# Nanobody replacements against a bacterial FAS1 domain-containing protein

The target is a FAS1 domain-containing protein from bacteria: MKNLILTSALLLSGSAFAGGGSMVPSGNTIASIVANDPNFSTLLAAVQAAGLVDTLNSAGPFTVFAPTNAAFAKIPEADLNALLNDPAQLKALLLYHVVPGRVTAAQVTKLTSAKTVNGANINVSTSGGMVMINDATVTKADVRASNGVIHVIDTVLMP

The starting binder, a nanobody and the first template: QVQLVESGGGLVQAGGSLRLSCAASGFTFSNGIMAWYRQAPGKEREWVAAIVLGLDFTRYADSVKGRFTISRDNAKNTVYLQMNSLKPEDTAVYYCNVYYSTGYGPGEDYWGQGTQVTVSA

Predicted structure:
């Protein structure tokens, strides 16, 4: 269920096109979308621990492959806790989920790989009509943000 | 159009240092990933180091960690590679690269012409 009325009414007739934070008062950055969706509470905590909130509020544009809480739950608790207590490793992991540019699902399907902000590549494939990023499935695509686009994934990407 | 110009290569004895420069133009310097790659004779081009423009984030290949430092000067639109404790195995043509998106669609790689680094025993 998406609140299209709130995002599309930002200047009486405009579409939901705006940035977040103090730079664009009526928009939603990637950081804001992650912060306001309870399905991303673990991702938000990780982003905060790695010091990446300002990055995900910045102008970009970025494409973010955003794992849900269910995706994080696939990681054994001890391993997740170790990761959350190592900010440098956590930052590197989270930047592996970020690709420069606004890359729509249609454009993603034309790729076999993409370079992430981490510097390492992700692999793109199709399985059973679903877009796969490494071994993760894109479950919801083309979530628009003011500074990019979010594709929701069911598995945390590991370099 | 994106242009990358490398400089600072040369001949140096093992244990010495060199600083490579990559002057960039034709894109917004605050957006993109700049990197150094190298290619030794008879080998494939390999990644050496990267810096994410607009973030304080750098990465290094294992073979150069602790010896090489990548940095930037945004005012000059220039990326540097400080190479210390050089080894004969570091001998290669060094290429500057940027992975850059104009905002729509995926990024693309752009390459400089390369600068020769030769490390004598």

All structures and binding changes here are computed: a structure prediction model scored each interface, and nothing was measured in the lab.

## L55V + Y104D

Two loops change at once. In CDR2, the template's L55 packs against the target's T55, a helix residue. In CDR3, Y104 makes only slight contact with the target's R102 and Q107. The replacements are a smaller nonpolar side chain at 55 and an acid at 104.

This mutant ranks far better and becomes the template. V55 now reaches the target's L52, T55 and K91, while D104 forms a salt bridge with R102. In CDR1, N31 gains an H-bond to the backbone of G60, and the backbone of D56 gains one to K91. An acid facing a basic arginine is a sensible charge match, but the two replacements came together, so neither can be given the credit.

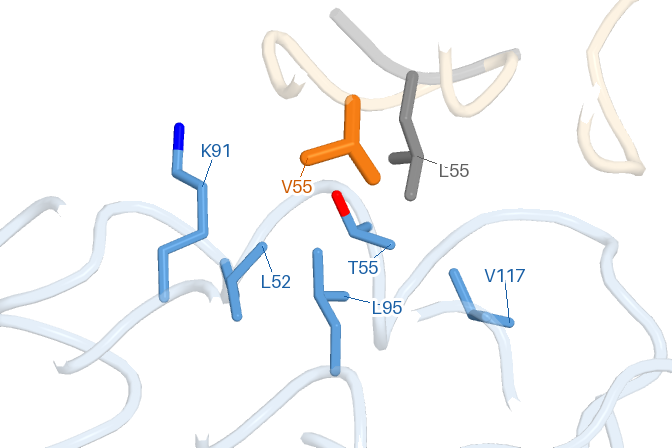
L55V in close-up, with the old side chain gray, the new one orange, and target residues L52, T55, K91, L95 and V117 blue. The close-ups each come from a single predicted structure, whose polar contacts are dashed; a bond that most other predictions lack is treated as absent in the text.

## Y99S + D104E

Both replacements fall in CDR3. Y99 packs its aromatic ring on the target's P100 and K115, and D104 holds the salt bridge with R102. Serine is small and polar; glutamate keeps the negative charge on a longer side chain.

The mutant ranks far worse, so the template stays. E104 keeps the salt bridge and also packs on R102. S99 swaps the tyrosine's packing for an H-bond to K115, which Y37 and N97 now also bond, while V55 loses L52 and K91. The lost aromatic surface is a likely cost, though the pair was not tested separately.

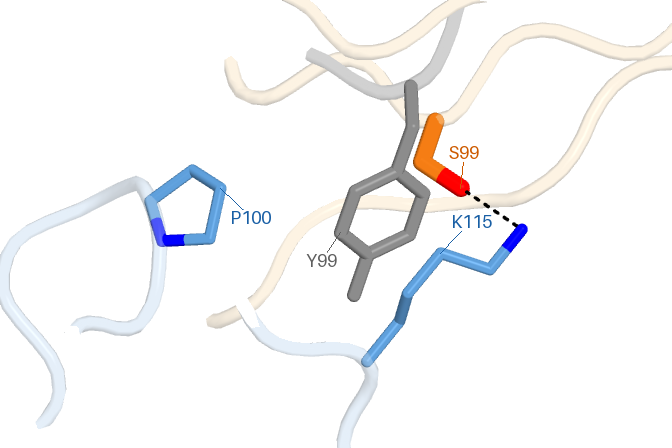
Y99S in close-up, with target residues P100 and K115.

## S101I

S101, also in CDR3, is a small side chain resting against the target's P100. Isoleucine is bulkier and wholly nonpolar.

Again the mutant ranks far worse, and the template is unchanged. The model cannot place I101 reliably, so no contact can be read for it. One possible reason is size: the space that suits a serine may not admit a branched, larger side chain.

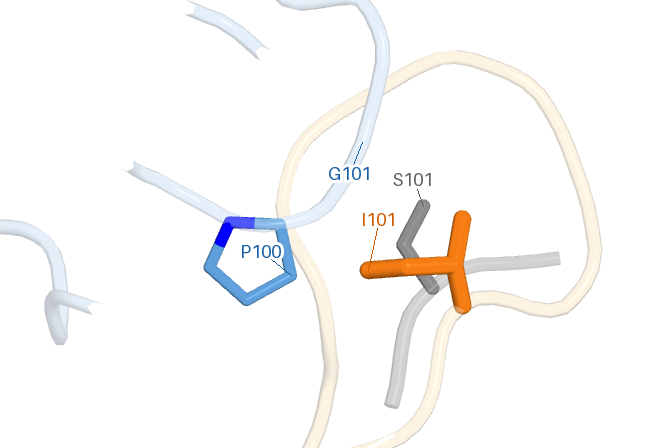
S101I in close-up, with target residues P100 and G101.

## I33P

In CDR1, I33 packs on V117, in a loop of the target. Proline is also nonpolar, but smaller and more rigid.

This one ranks better than the template and replaces it. P33 keeps V117 and adds G119. Nearby, N31 now packs on P100 and Y37 gains an H-bond to K115, although N31 gives up its bond to the backbone of G60. Proline probably suits the spot because it preserves a nonpolar surface while stiffening the loop.

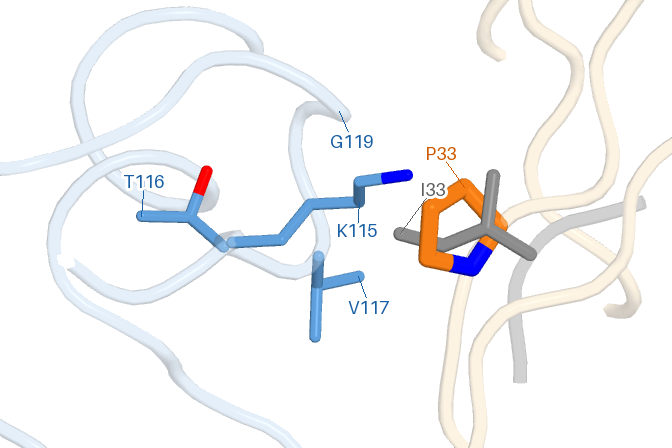
I33P in close-up, with target residues K115, T116, V117 and G119.

## G103V

G103 sits in CDR3 and has no side chain to offer. Its contribution is a backbone-to-backbone H-bond with the target's R102. Valine adds a branched nonpolar group there.

The result ranks far worse, and the template is kept. The backbone bond disappears, leaving V103 with only marginal contact to P61, G101 and R102. The added bulk probably keeps the two backbones from pairing.

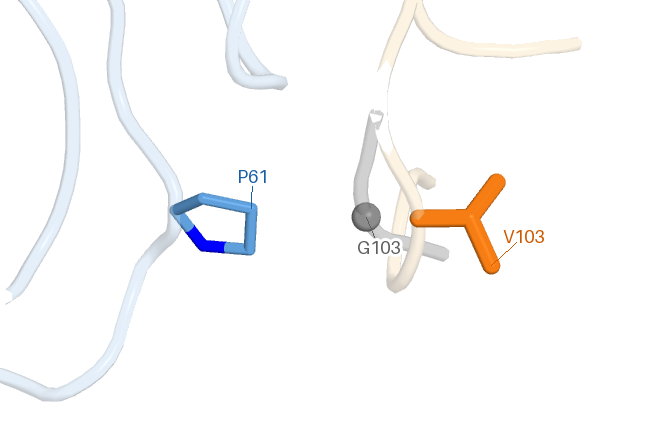
G103V in close-up, with target residue P61.

## F57D + Y100H

F57, in CDR2, packs on the target's K91, A92, L95 and N118. Y100, in CDR3, makes only slight contact with P100. One replacement exchanges an aromatic ring for a short acid; the other exchanges tyrosine for histidine.

Far worse is the ranking here, and the template remains. Neither D57 nor H100 keeps a steady contact with the target. Also gone are N31's H-bond to the backbone of P61, Y37's to K115, and the D56 backbone bond to K91. A charged acid is a poor match for nonpolar A92 and L95, which may explain part of the loss, but the effects of the two replacements are not separated.

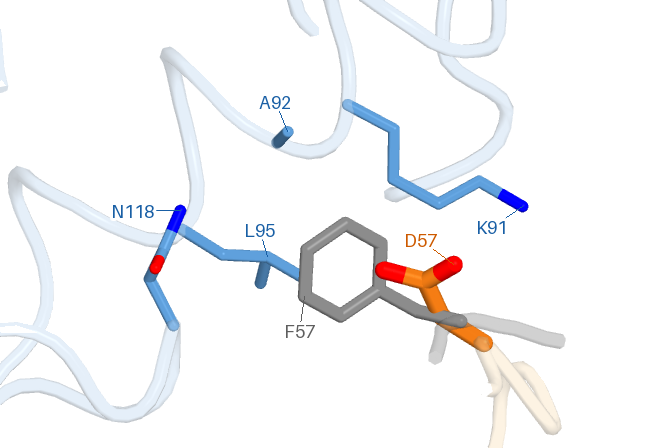
F57D in close-up, with target residues K91, A92, L95 and N118.

## G32A

G32 lies in CDR1 between N31 and P33 and has little contact of its own, just a slight touch on P100. Alanine adds a single methyl group.

Small as it is, the replacement ranks far worse and is not carried forward. A32 has no steady contact, and its neighbors suffer: N31 loses both P100 and its H-bond to the backbone of P61, and P33 loses G119. Perhaps the loop needs glycine's freedom to hold those neighbors in place.

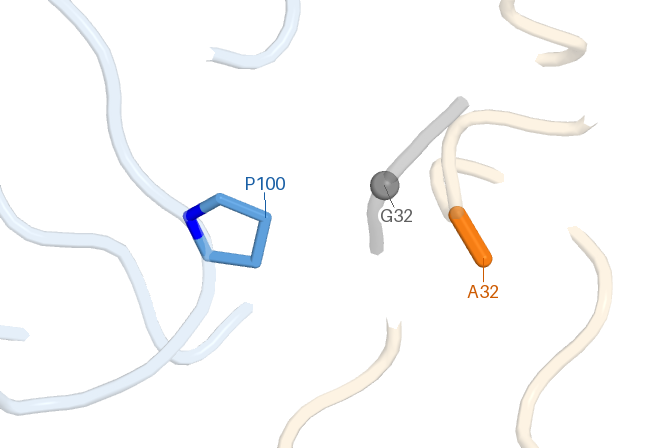
G32A in close-up, with target residue P100.

## F57W

Position 57 returns, now with a larger aromatic side chain. F57 packs on K91, A92, L95 and N118, and tryptophan is tried in its place.

The mutant ranks worse, though not by a wide margin, and the template stands. W57 packs on the same four residues, so the contacts do not explain the drop. Its greater size may fit less comfortably.

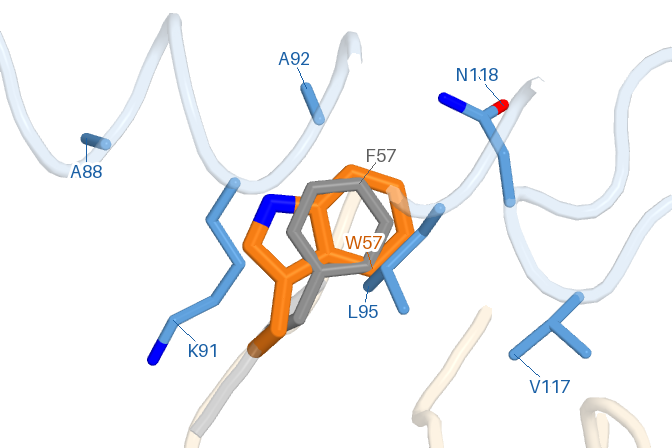
F57W in close-up, with target residues A88, K91, A92, L95, V117 and N118.

## F57R

The same phenylalanine, with the same four packing partners, now gives way to a long, positively charged arginine.

This ranks far worse, leaving the template as it was. R57 makes an H-bond to the backbone of N118 but loses the packing on K91, A92 and L95. N31's packing on P100, Y37's bond to K115 and the D56 backbone bond to K91 go too. A positive charge near K91 is likely unfavorable, and one new H-bond does not make up for the lost nonpolar contact.

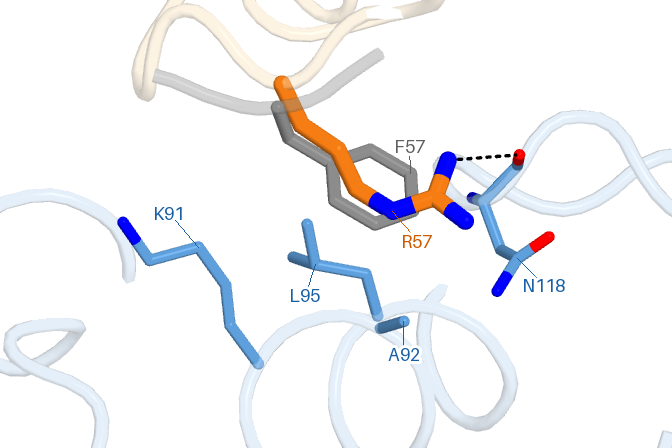
F57R in close-up, with target residues K91, A92, L95 and N118.

## F57S + R59L

Two CDR2 positions change together. F57 supplies the packing already described; R59 packs on N118 and H-bonds to both its side chain and its backbone. Serine removes the ring, and leucine removes the charge and the bonding ability.

The pair ranks far worse and is dropped. S57 only grazes K91, and L59 only grazes N118. N31 loses P100 and the backbone of P61, and D56 loses its backbone bond to K91. Each replacement discards the chemistry its position was using, but the test cannot say which matters more.

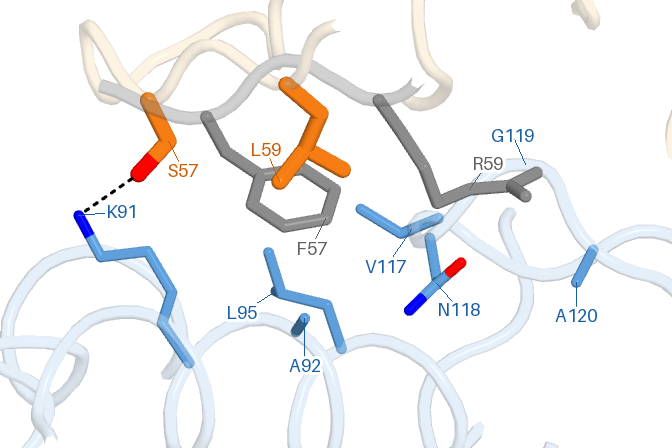
F57S and R59L in close-up, with target residues K91, A92, L95, V117, N118, G119 and A120.

## G54F

G54, in CDR2, has no steady contact with the target. Phenylalanine puts a large aromatic side chain where there was none.

The mutant ranks better and becomes the new template. F54 packs on T55, F62 and V117, and N97 gains an H-bond to K115, while P106 loses its packing on V103. The likely benefit is new nonpolar contact, including one aromatic ring against another at F62.

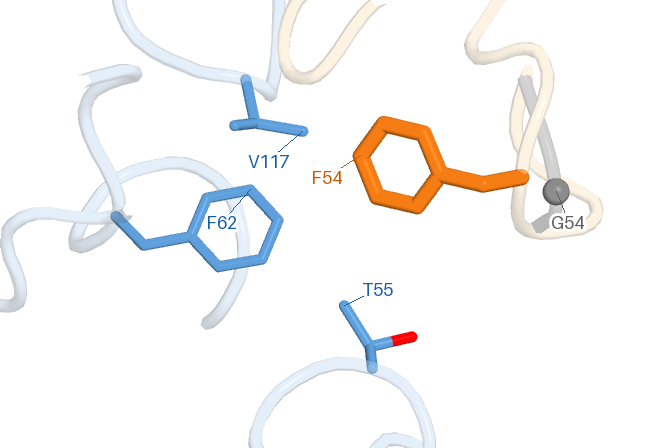
G54F in close-up, with target residues T55, F62 and V117.

## G32A on the G54F template

The CDR1 replacement is repeated now that F54 is present. As before, G32 itself only lightly touches P100.

It ranks far worse here as well, and the template holds. A32 again has no steady contact. P33 shifts from V117 and G119 to P100, N31 loses P100, and V55 gains packing on T55 and a backbone H-bond to K91. The same inference fits: even one methyl group seems to disturb how this loop sits.

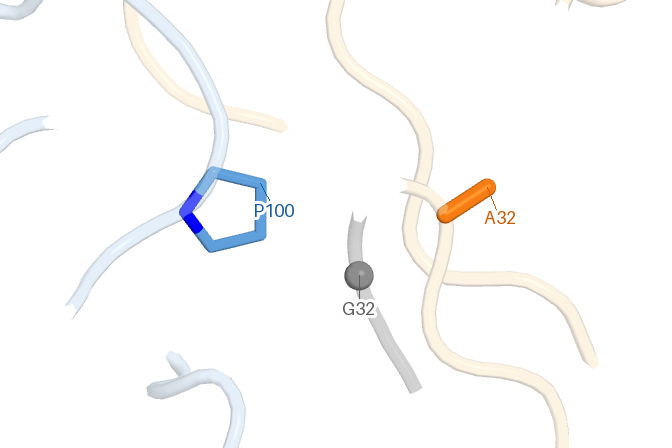
G32A in close-up on the template carrying F54, with target residue P100.

## R59K

R59 H-bonds to the side chain and backbone of N118 and packs on N118 and A120. Lysine is also long and positively charged.

The two rank about the same, so the template is retained. K59 keeps both H-bonds to N118 but not the packing. Shared charge and polarity probably make lysine an adequate substitute.

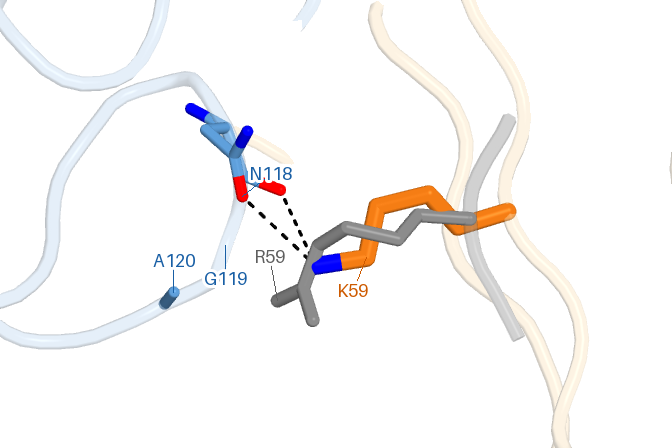
R59K in close-up, with target residues N118, G119 and A120.

## N31L

N31, in CDR1, packs on G60, F62 and P100 and H-bonds to the backbone of P61. Leucine is similar in size but nonpolar.

The mutant ranks worse, and N31 stays in the template. L31 packs on T55 and F62 but cannot make the H-bond. It also appears to displace F54, which loses T55, F62 and V117. New packing by V55 on T55 and by P106 on V103 does not compensate.

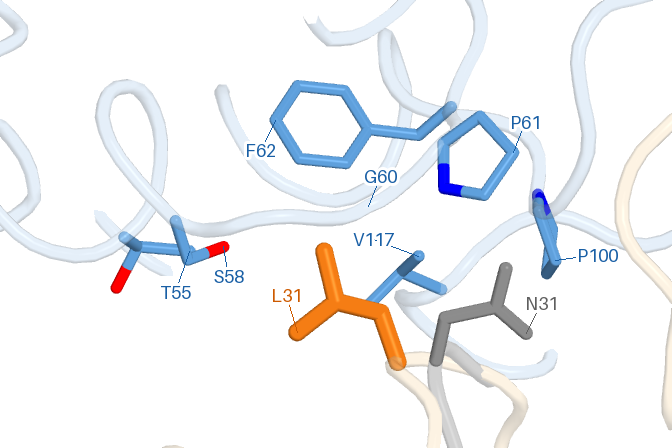
N31L in close-up, with target residues T55, S58, G60, P61, F62, P100 and V117.

## G105K

Like G103, G105 in CDR3 pairs its backbone with that of the target's R102. Lysine adds a long, charged side chain.

Here the ranking is about level, and the template is kept. K105 preserves the backbone bond, and D104 gains packing and a salt bridge with R102 plus a backbone H-bond to Q107. Why these extra contacts bring no gain is not clear from the model.

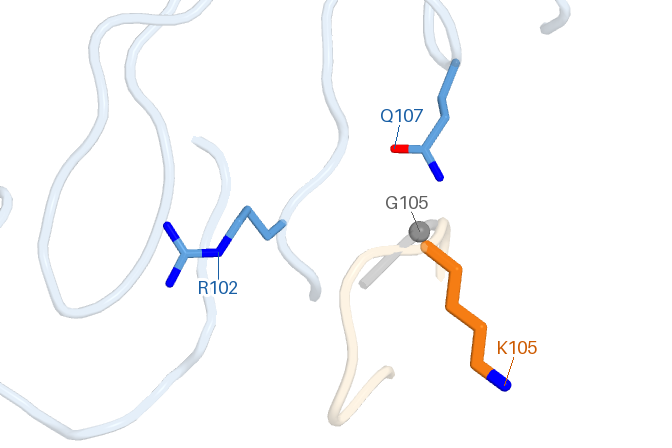
G105K in close-up, with target residues R102 and Q107.

## F57W + G103E

Tryptophan returns at 57, where F57 packs on K91, A92, L95 and N118. It is joined by glutamate at 103, where glycine's backbone pairs with that of R102.

Together they rank far worse, and the template is unchanged. W57 keeps all four partners. E103 packs on P61 and forms a salt bridge with R102, but the backbone bond is gone, as is D56's to K91. A favorable charge pair evidently does not rescue the combination, whose separate contributions remain unknown.

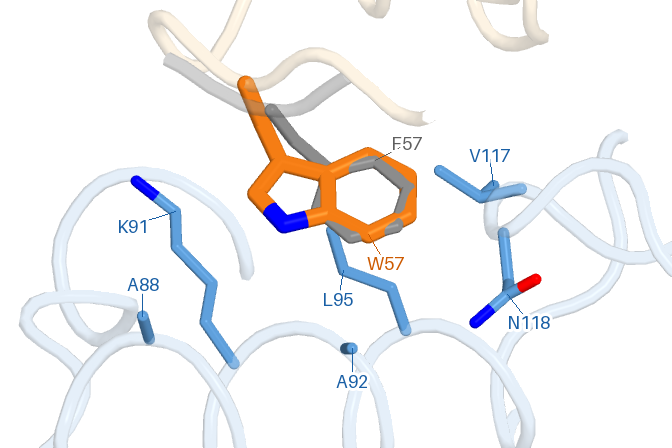
F57W in close-up, from the mutant that also carries G103E, with target residues A88, K91, A92, L95, V117 and N118.

## F54L

F54 packs on T55, F62 and V117. Leucine keeps the nonpolar character but loses the aromatic ring.

The mutant ranks far worse, so F54 stays. L54 still reaches T55 and F62 but not V117, and the D56 backbone bond to K91 is lost. D104 gains a salt bridge with R102, without evident benefit. The smaller, non-aromatic side chain probably covers less of this patch.

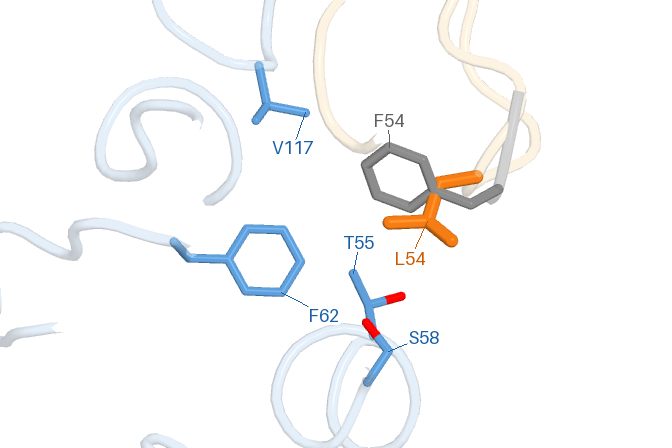
F54L in close-up, with target residues T55, S58, F62 and V117.

## F29H + V55F

F29, in CDR1, only slightly touches G60, while V55, in CDR2, packs on K91. The replacements are histidine and a second phenylalanine beside F54.

This pair ranks far worse, and the template is again retained. H29 has no steady contact. F55 packs on L52, T55, F62, L95 and V117 and its backbone bonds to K91, yet F54 loses V117. Crowding between neighboring rings is one possible reason, but the replacements are not separated.

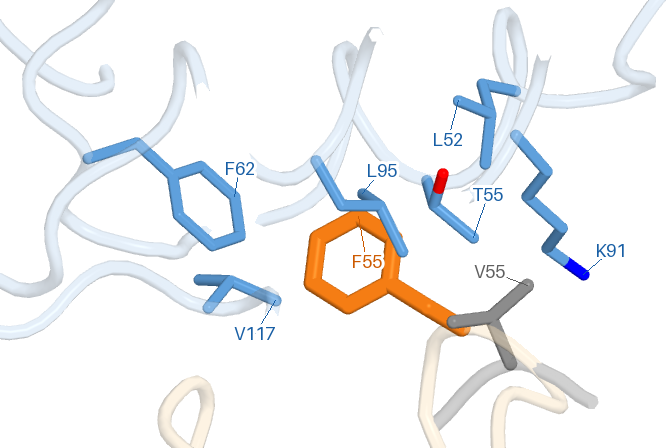
V55F in close-up, with target residues L52, T55, F62, K91, L95 and V117.

## The final design

The best design combines I33P, G54F, L55V and Y104D, and ranks far better than the start: QVQLVESGGGLVQAGGSLRLSCAASGFTFSNGPMAWYRQAPGKEREWVAAIVLFVDFTRYADSVKGRFTISRDNAKNTVYLQMNSLKPEDTAVYYCNVYYSTGDGPGEDYWGQGTQVTVSA

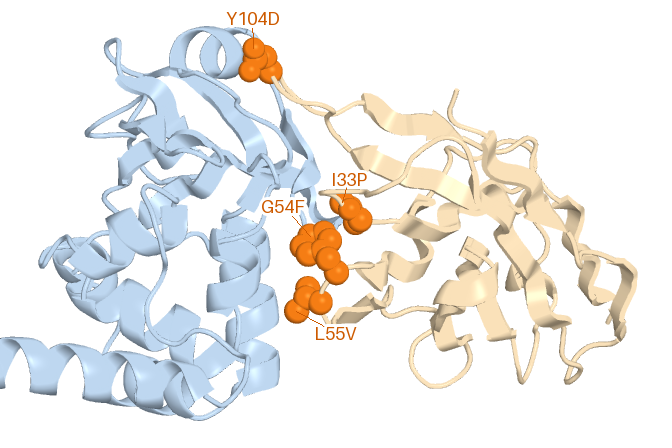
The whole final complex, with the target pale blue, the binder pale orange, and the side chains that differ from the start as orange spheres.

## What this target wants from a binder

The predictions favor a CDR2 that presents aromatic, nonpolar surface. Position 57 should be phenylalanine, set against K91, A92 and L95: tryptophan ranks worse and arginine far worse, and the mutants with aspartate or serine there also fall far behind, though each carried a second change. Position 54 also favors phenylalanine, over both glycine and leucine. Beside it, a small valine at 55 appears in the best design, but its own effect was never isolated. Position 59 wants a long, positively charged side chain that can H-bond to N118; arginine and lysine serve about equally.

In CDR1, the predictions favor a polar asparagine at 31, glycine at 32 and proline at 33. Even alanine at 32 is costly on both templates tried.

In CDR3, position 103 favors glycine, whose backbone pairs with R102, and position 101 favors a small serine over isoleucine. Position 105 is more tolerant, since lysine keeps the backbone bond. Tyrosine at 99 probably helps by packing on P100 and K115, but its loss was tested only alongside another change. An acid at 104 can pair with R102, yet that salt bridge comes and goes without tracking the ranking, so its value is uncertain. D109 also forms a salt bridge with K115 in the final model, though no replacement tested it.

What to avoid, then, is charge at position 57, bulk at 101 or 103, and any side chain at 32. More contacts alone are no guide: several mutants gain them and still rank no better.